The binder covered a patch on minor tail protein U from Pasteurellaceae made up of one face of a helix, the loops beyond it, and the edges of a strand and a second helix. Two exposed phenylalanines lay there among polar and charged side chains.

Target sequence: MLIHNKIRQEVINFLSGEIEEVTYFHNGLPKILNLDDELPMIAVYLNGAEGQPVTIGNIEWEADLVILTYLPFHQGEAVLDELNEKINQAILFHDFDNFSLTADFNQSYDYEYDTENNAWVSSALTYRVRYQFQTLNHKENANV

Starting design, a 67-residue minibinder: SPEERREESIRNILYILSVFERVVEEFNADPDILRRAREVAERGLESGGEEEVLRAFRRYYRIIRAQ

Structure prediction before any mutation:
């Protein structure tokens, strides 16, 4: 869905200005082959999107917005935690144009380690988000 | 249930306040901003208004970050 690309790009544009410690930003799931060359990295993706009709011609969507942070393996969890504190503060208190956080603040925070190659350590910070997509006679569709 | 919704609202407001207090400390923000944020949170706890609390805290966050 085109709205998903807008959401991912908006989050990336925002975080790239807020989180100066990170050099690389990826729109979507990163390819593991390039992680060694692109650290520190933040990647942004959406998962598990579900739509429900709220009015005629208007569907409300919910999805998991996932902020992946990858650091060199030796930096460890403490540095990830410091970065994710900054990320959480920024995301929680920013008014995004294309989506909103759900009011229940249903969040999760998970670690993952590259135990095979010892190249990276990562965290996944997950937010539940809402956005709407209108299906009726949209003027922007007529201006192509 | 209404009671579950109210308990969730209280938990959510206390969470966003706790995060905001860390922002105030980290950036050494004006204590008056924290006082106002706590007043907004107290009103939200009485009425269940997480959205209003969050909207106010977003304004305060922008002020803090513009310093």
């Amino acid at each position: 869905m085109l709205i998903h690309n807008k959401i991912r790009q908006e989050v990336i544009n925002f975080l790239s200005g807020e989180i100066e410690e990170v050099t690389y930003f990826h729109n979507g799931l990163p390819k593991i082959l390039n992680l060694d060359d692109e650290l520190p990295m933040i990647a942004v993706y959406l998962n598990g999107a579900e739509g429900q009709p709220v009015t005629i011609g208007n569907i409300e969507w919910e999805a998991d917005l996932v902020i992946l942070t990858y650091l060199p393996f030796h930096q460890g969890e403490a540095v990830l935690d410091e970065l994710n504190e900054k990320i959480n503060q920024a995301i929680l208190f920013h008014d995004f144009d294309n989506f909103s956080l759900t009011a229940d603040f249903n969040q999760s925070y998970d670690y993952e380690y590259d135990t095979e190659n010892n190249a990276w350590v990562s965290s996944a910070l997950t937010y539940r988000v809402r956005y709407q997509f209108q299906t009726l006679n949209h003027k922007e569709n007529a201006n192509v | 249930s209404p009671e579950e919704r109210r308990e969730e609202s209280i938990r959510n407001i206390l969470y966003i306040l706790s995060v905001f207090e860390r922002v105030v400390e980290e950036f050494n923000a004006d204590p008056d901003i924290l006082r106002r944020a706590r007043e907004v949170a107290e009103r939200g706890l009485e009425s269940g208004g997480e959205e209003e609390v969050l909207r106010a805290f977003r304004r305060y966050y922008r002020i803090i970050r513009a310093q």

The binder met this surface with its first and third helices. All structures and effects described here were computed, and none was confirmed by experiment. Each candidate was compared with the parent sequence, meaning the best design up to that point. Substitutions always refer to the binder.

The first candidate carried F20N, in helix 1, where the phenylalanine had rested against target F93. It scored far below the parent sequence. No reliable binding pose emerged, probably because a small polar amide was a poor substitute for a ring beside a hydrophobic side chain.

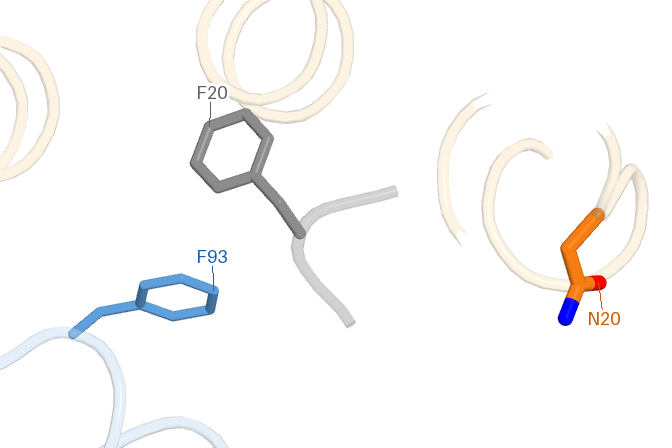
F20N laid onto the parent's pose near target F93, with the old side chain in gray, the new one in orange and the target in blue. These views use one predicted model apiece and draw its polar contacts as dashes; the discussion ignores those that don't recur across predictions.

F27Y added a hydroxyl to a helix 1 residue that had made no consistent contact with the target. This substitution was expected to help and was carried forward. Y27 just grazed target Q89, suggesting that a ring with a polar tip suited the rim of the site.

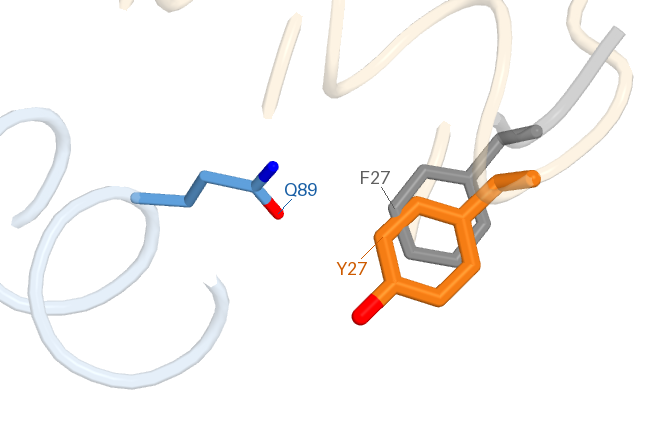
F27Y beside target Q89.

F20Y made the same chemical change to the ring lying against target F93. Here the candidate scored far below the parent sequence, and the complex could not be placed with confidence. Together with F20N, this suggested that the position tolerated polar groups poorly, even on an aromatic ring.

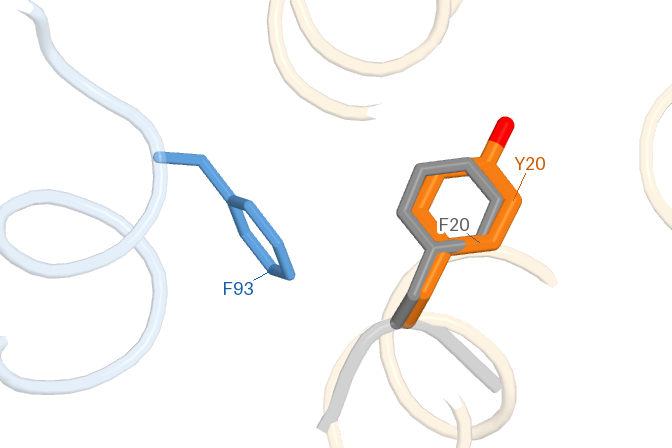
F20Y beside target F93.

E26Q removed the charge from a helix 1 glutamate that had formed a salt bridge with target K86. The candidate scored above the parent sequence and replaced it. Q26 still lay against K86, while binder R22 lost its packing on target E85. Since the target's E82 and E85 were nearby, shedding a negative charge may have been worth more than the salt bridge.

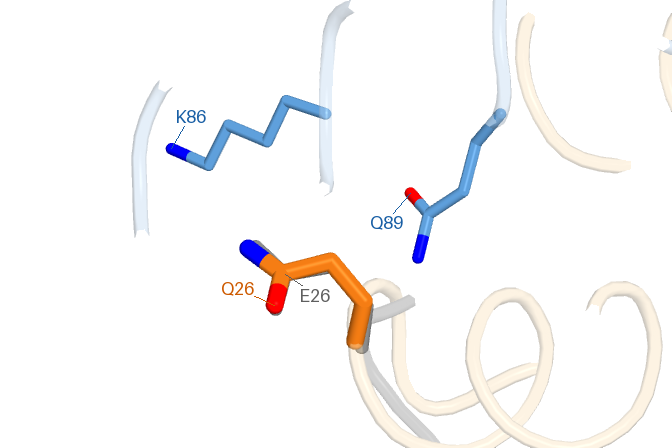
E26Q with target K86 and Q89.

R22H and Y61K were tested together. R22, in helix 1, had paired with target E85, and Y61, in helix 3, had hydrogen-bonded to target E18 while covering Q89, A90 and F93. The pair was expected to hurt badly. The model gave no dependable pose, and the loss of either the salt bridge or the broad aromatic contact could have been responsible.

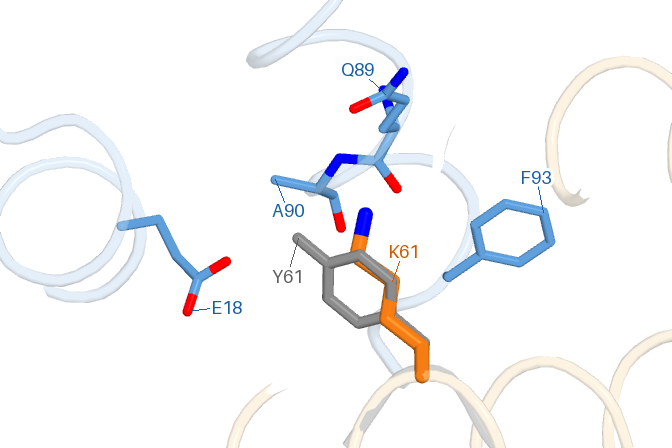
Y61K laid onto the parent's pose, with target E18, Q89, A90 and F93.

The next candidate combined V19A in helix 1 with L54M in helix 3. V19 had touched target Q89, L92 and F93, and L54 had reached both F93 and F105. It scored below the parent sequence. Each new side chain contacted only F93, and binder Y15 lost its hydrogen bond to target N88. Thinner hydrophobic coverage was a likely cause, though the two effects could not be separated.

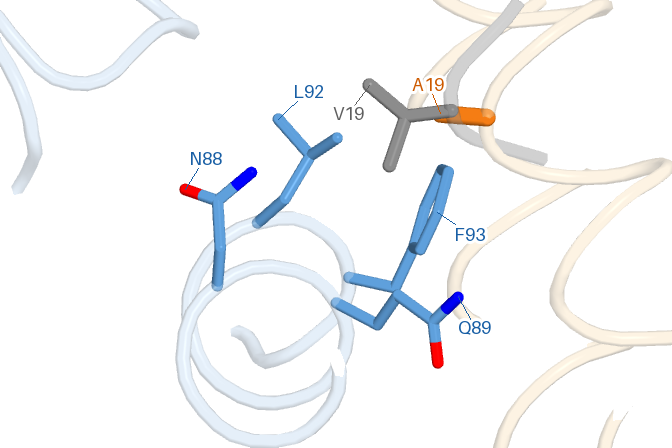
V19A with target N88, Q89, L92 and F93.

V23A shortened a helix 1 residue that had packed against target Q89 and F93, and came with I63E, at a helix 3 position with no stable target contact. Scoring above the parent sequence, this candidate became the new parent. A23 retained only Q89, and E63 stayed clear of the target. Binder Q26 gained a hydrogen bond to Q89 and R22 packed on E85 again, although Y61 lost its bond to E18. The smaller residue may have let helix 1 settle closer, but neither substitution was tested alone.

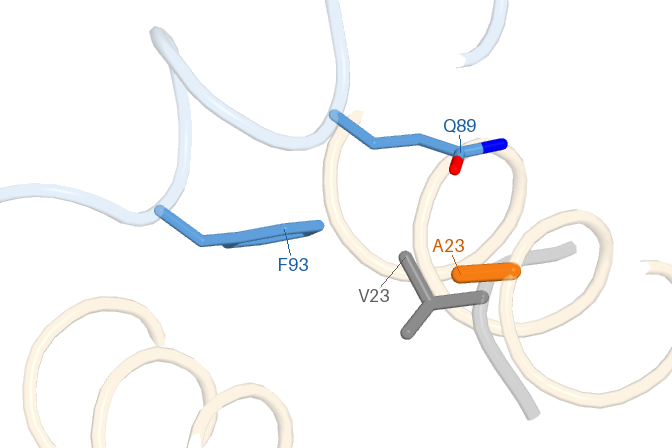
V23A with target Q89 and F93.

F20V and Q26H altered both the ring against target F93 and the amide that now hydrogen-bonded to target E85 and Q89. Together they were expected to hurt considerably. V20 still reached F93, but H26 lay against K86 without either hydrogen bond. Binder E8 also came near the like-charged target D104, and binder R58 lost contact with H94. The smaller hydrophobic surface and the missing bonds were both plausible causes.

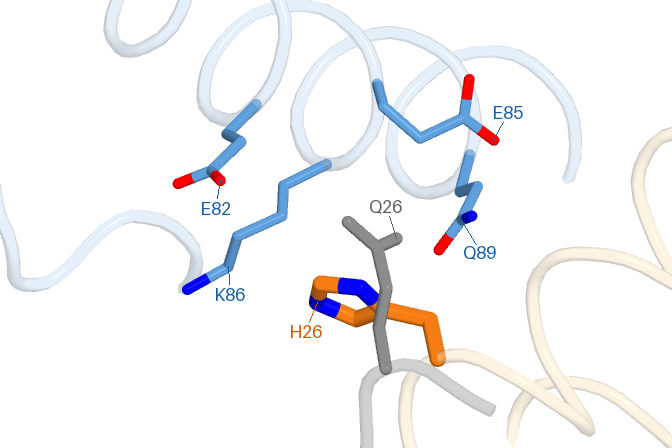
Q26H with target E82, E85, K86 and Q89.

L34A, at a helix 2 position away from the interface, was paired with F57L, which replaced a helix 3 ring resting on target F93. The result scored far below the parent sequence. Neither new residue held a target contact, binder L54 also left F93, and Q26 lost its bond to Q89. New contacts, including a salt bridge from binder E51 to target R130, did not compensate. Packing around F93 appeared to have loosened, although L34A may also have disturbed the binder's fold.

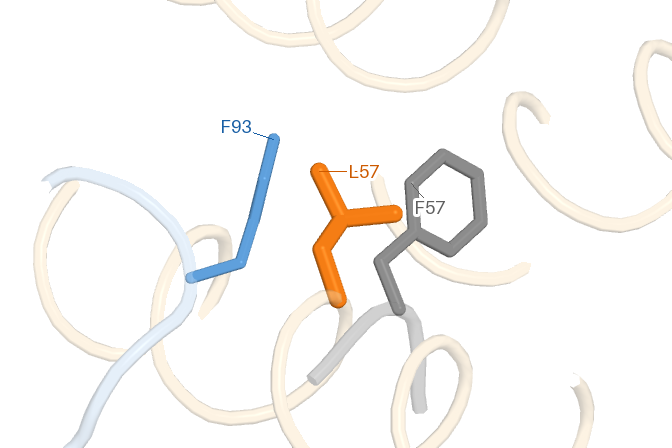
F57L beside target F93.

Another candidate again replaced the ring on target F93 through F57L, now with A23V, which restored valine where alanine had touched Q89. It too scored far below the parent sequence. V23 reached Q89 and F93, and L57 kept contact with F93, but binder I16 shifted from F93 to L92 and Y61 lost Q89. Two large losses sharing F57L pointed to a need for the ring, without isolating it.

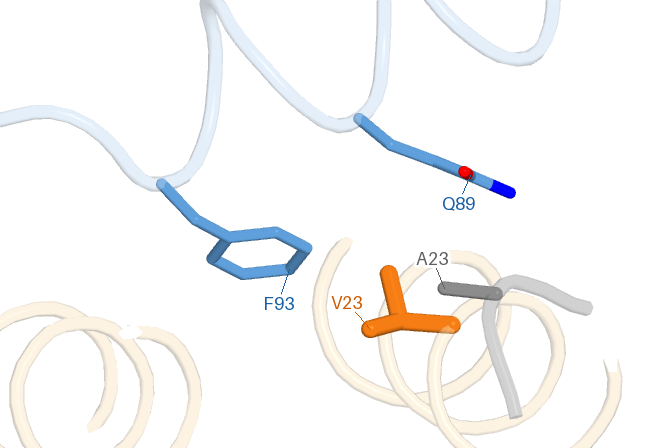
A23V with target Q89 and F93.

E50A trimmed a helix 3 glutamate that had only brushed target A103. The substitution was expected to hurt. A50 made no lasting contact, and packing was lost between binder N12 and target F105 and between binder R22 and target E85. The glutamate's own faint contact did not explain the result.

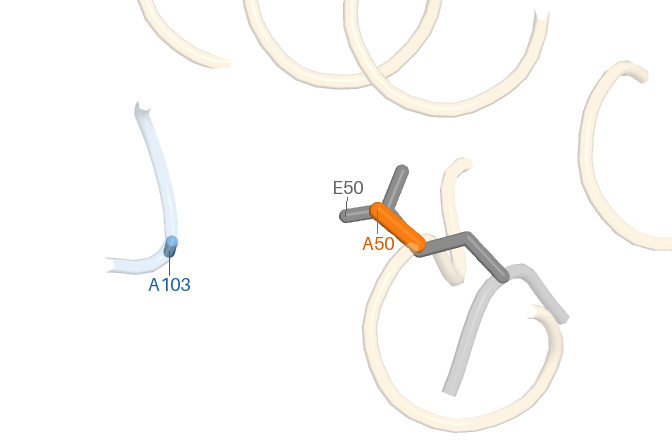
E50A near target A103.

N12L placed a hydrophobic side chain in helix 1 where asparagine had lain against target F105. This single change scored far below the parent sequence. L12 touched both A103 and F105, but across the interface binder L54 lost F93, Y61 lost A90, and R65 lost its hydrogen bond to the backbone of E18. Leucine may have tilted the binder, gaining contact locally at the expense of helix 3.

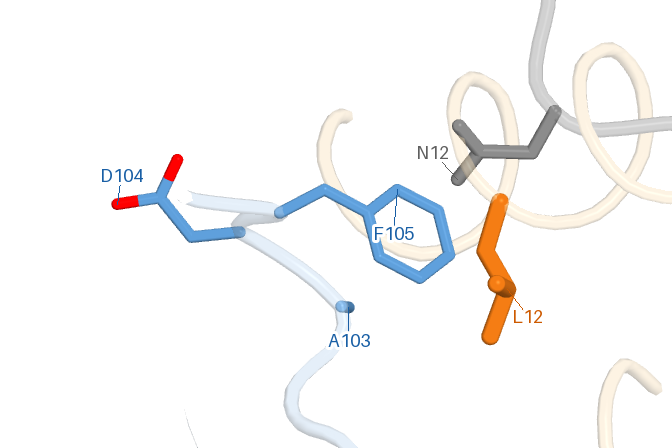
N12L with target A103, D104 and F105.

E50I and Y61H changed two helix 3 residues, the glutamate at the edge of target A103 and the tyrosine spanning Q89, A90 and F93. A large drop put this candidate below the parent sequence. I50 packed on A103 and F105, whereas H61 kept only F93, and binder L54 and R65 lost the same contacts as with N12L. Added hydrophobic contact near F105 again accompanied a poorer fit elsewhere, though the smaller ring at 61 could equally have been the cause.

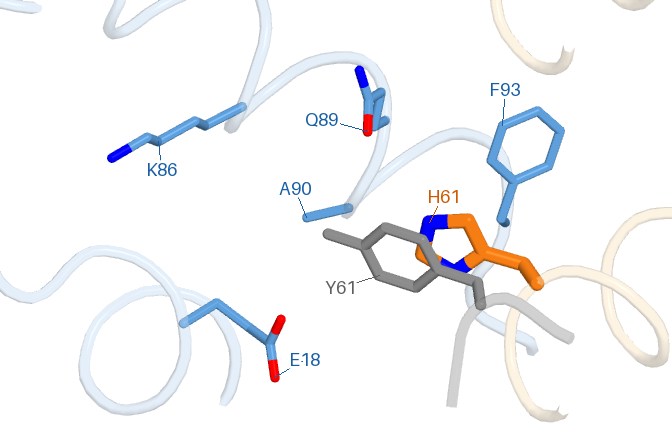
Y61H with target E18, K86, Q89, A90 and F93.

Y27N exchanged the tyrosine that lightly touched target K86 and Q89 for a short amide. It scored below the parent sequence. N27 fell out of contact, binder R22 stopped packing on E85, and R65 lost its backbone bond to E18. Tyrosine had thus outscored both phenylalanine and asparagine, perhaps because the position needed both reach and a polar end.

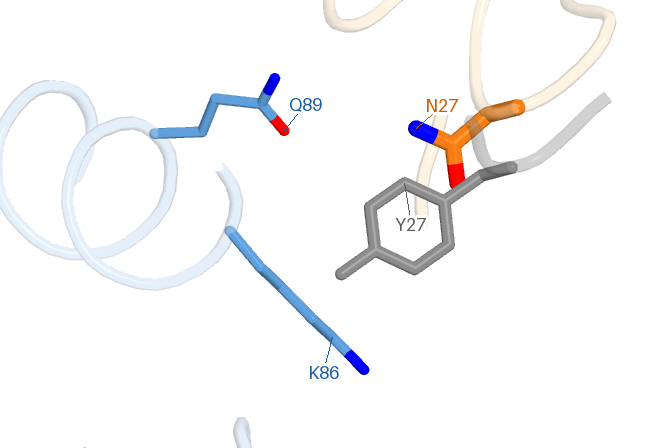
Y27N with target K86 and Q89.

R58M and Y61L made helix 3 more aliphatic. R58 had lain along target F93, H94 and D95, forming a salt bridge with D95, and Y61 had covered Q89, A90 and F93. The combination was expected to hurt severely. No trustworthy pose was found, which suggested that hydrophobic bulk alone could not stand in for the charge and the ring together.

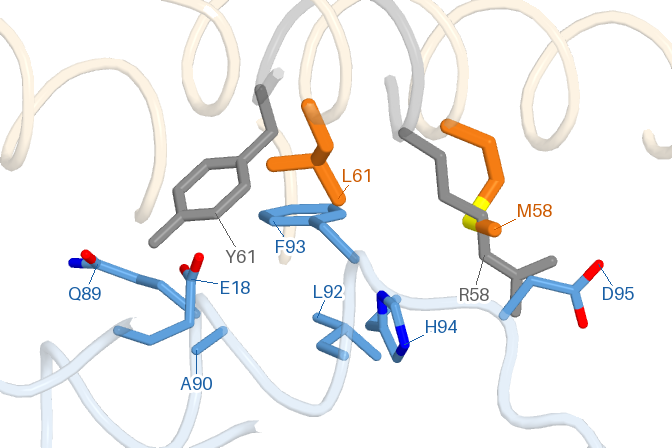
R58M and Y61L laid onto the parent's pose, with target E18, Q89, A90, L92, F93, H94 and D95.

Q26N shortened by one carbon the amide that hydrogen-bonded to target E85 and Q89. The candidate scored about level with the parent sequence, which was retained. N26 made both bonds, so the amide group apparently mattered more than its length.

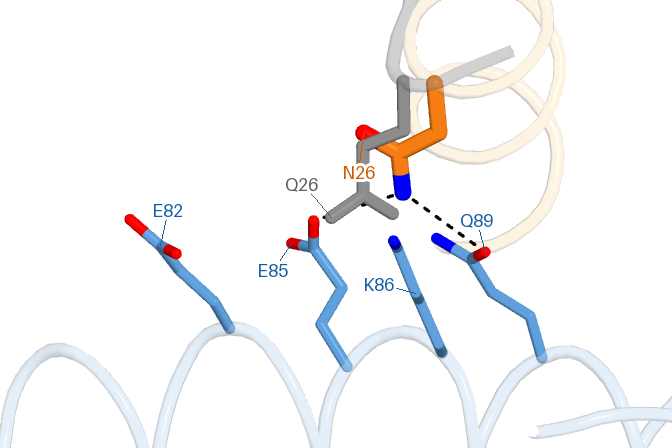
Q26N with target E82, E85, K86 and Q89.

The best design overall carried V23A, E26Q, F27Y and I63E. It scored far above the starting design, and its interface was predicted with confidence.

Final design: SPEERREESIRNILYILSVFERAVEQYNADPDILRRAREVAERGLESGGEEEVLRAFRRYYREIRAQ

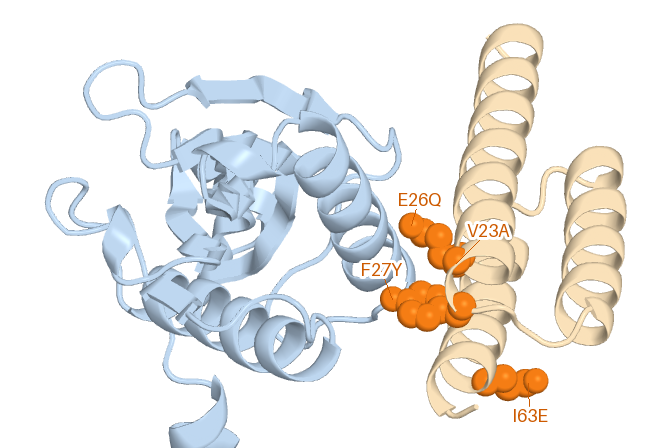
The final complex, with the target in pale blue, the binder in pale orange and the side chains that differ from the start as orange spheres.

The predictions favored a binder that enclosed target F93 with nonpolar and aromatic side chains, supplied by I16, V19, F20, L54, F57 and Y61. The evidence was clearest for phenylalanine at 20, since the substitutions at 19, 54, 57 and 61 were tested only in pairs. Target F105 was covered by binder N12, Y15, I16 and L54, with Y15 also hydrogen-bonding to target N88 and Q107. Around this core, binder R22, R58 and R65 formed salt bridges with target E85, D95 and E18, respectively.

At the rim, the predictions favored a neutral amide at binder position 26, tyrosine at 27, glutamate at 50 and, as a pair, alanine at 23 with glutamate at 63. They argued against polar groups at 20, leucine at 12, and designs that gave up the large rings at 57 or 61.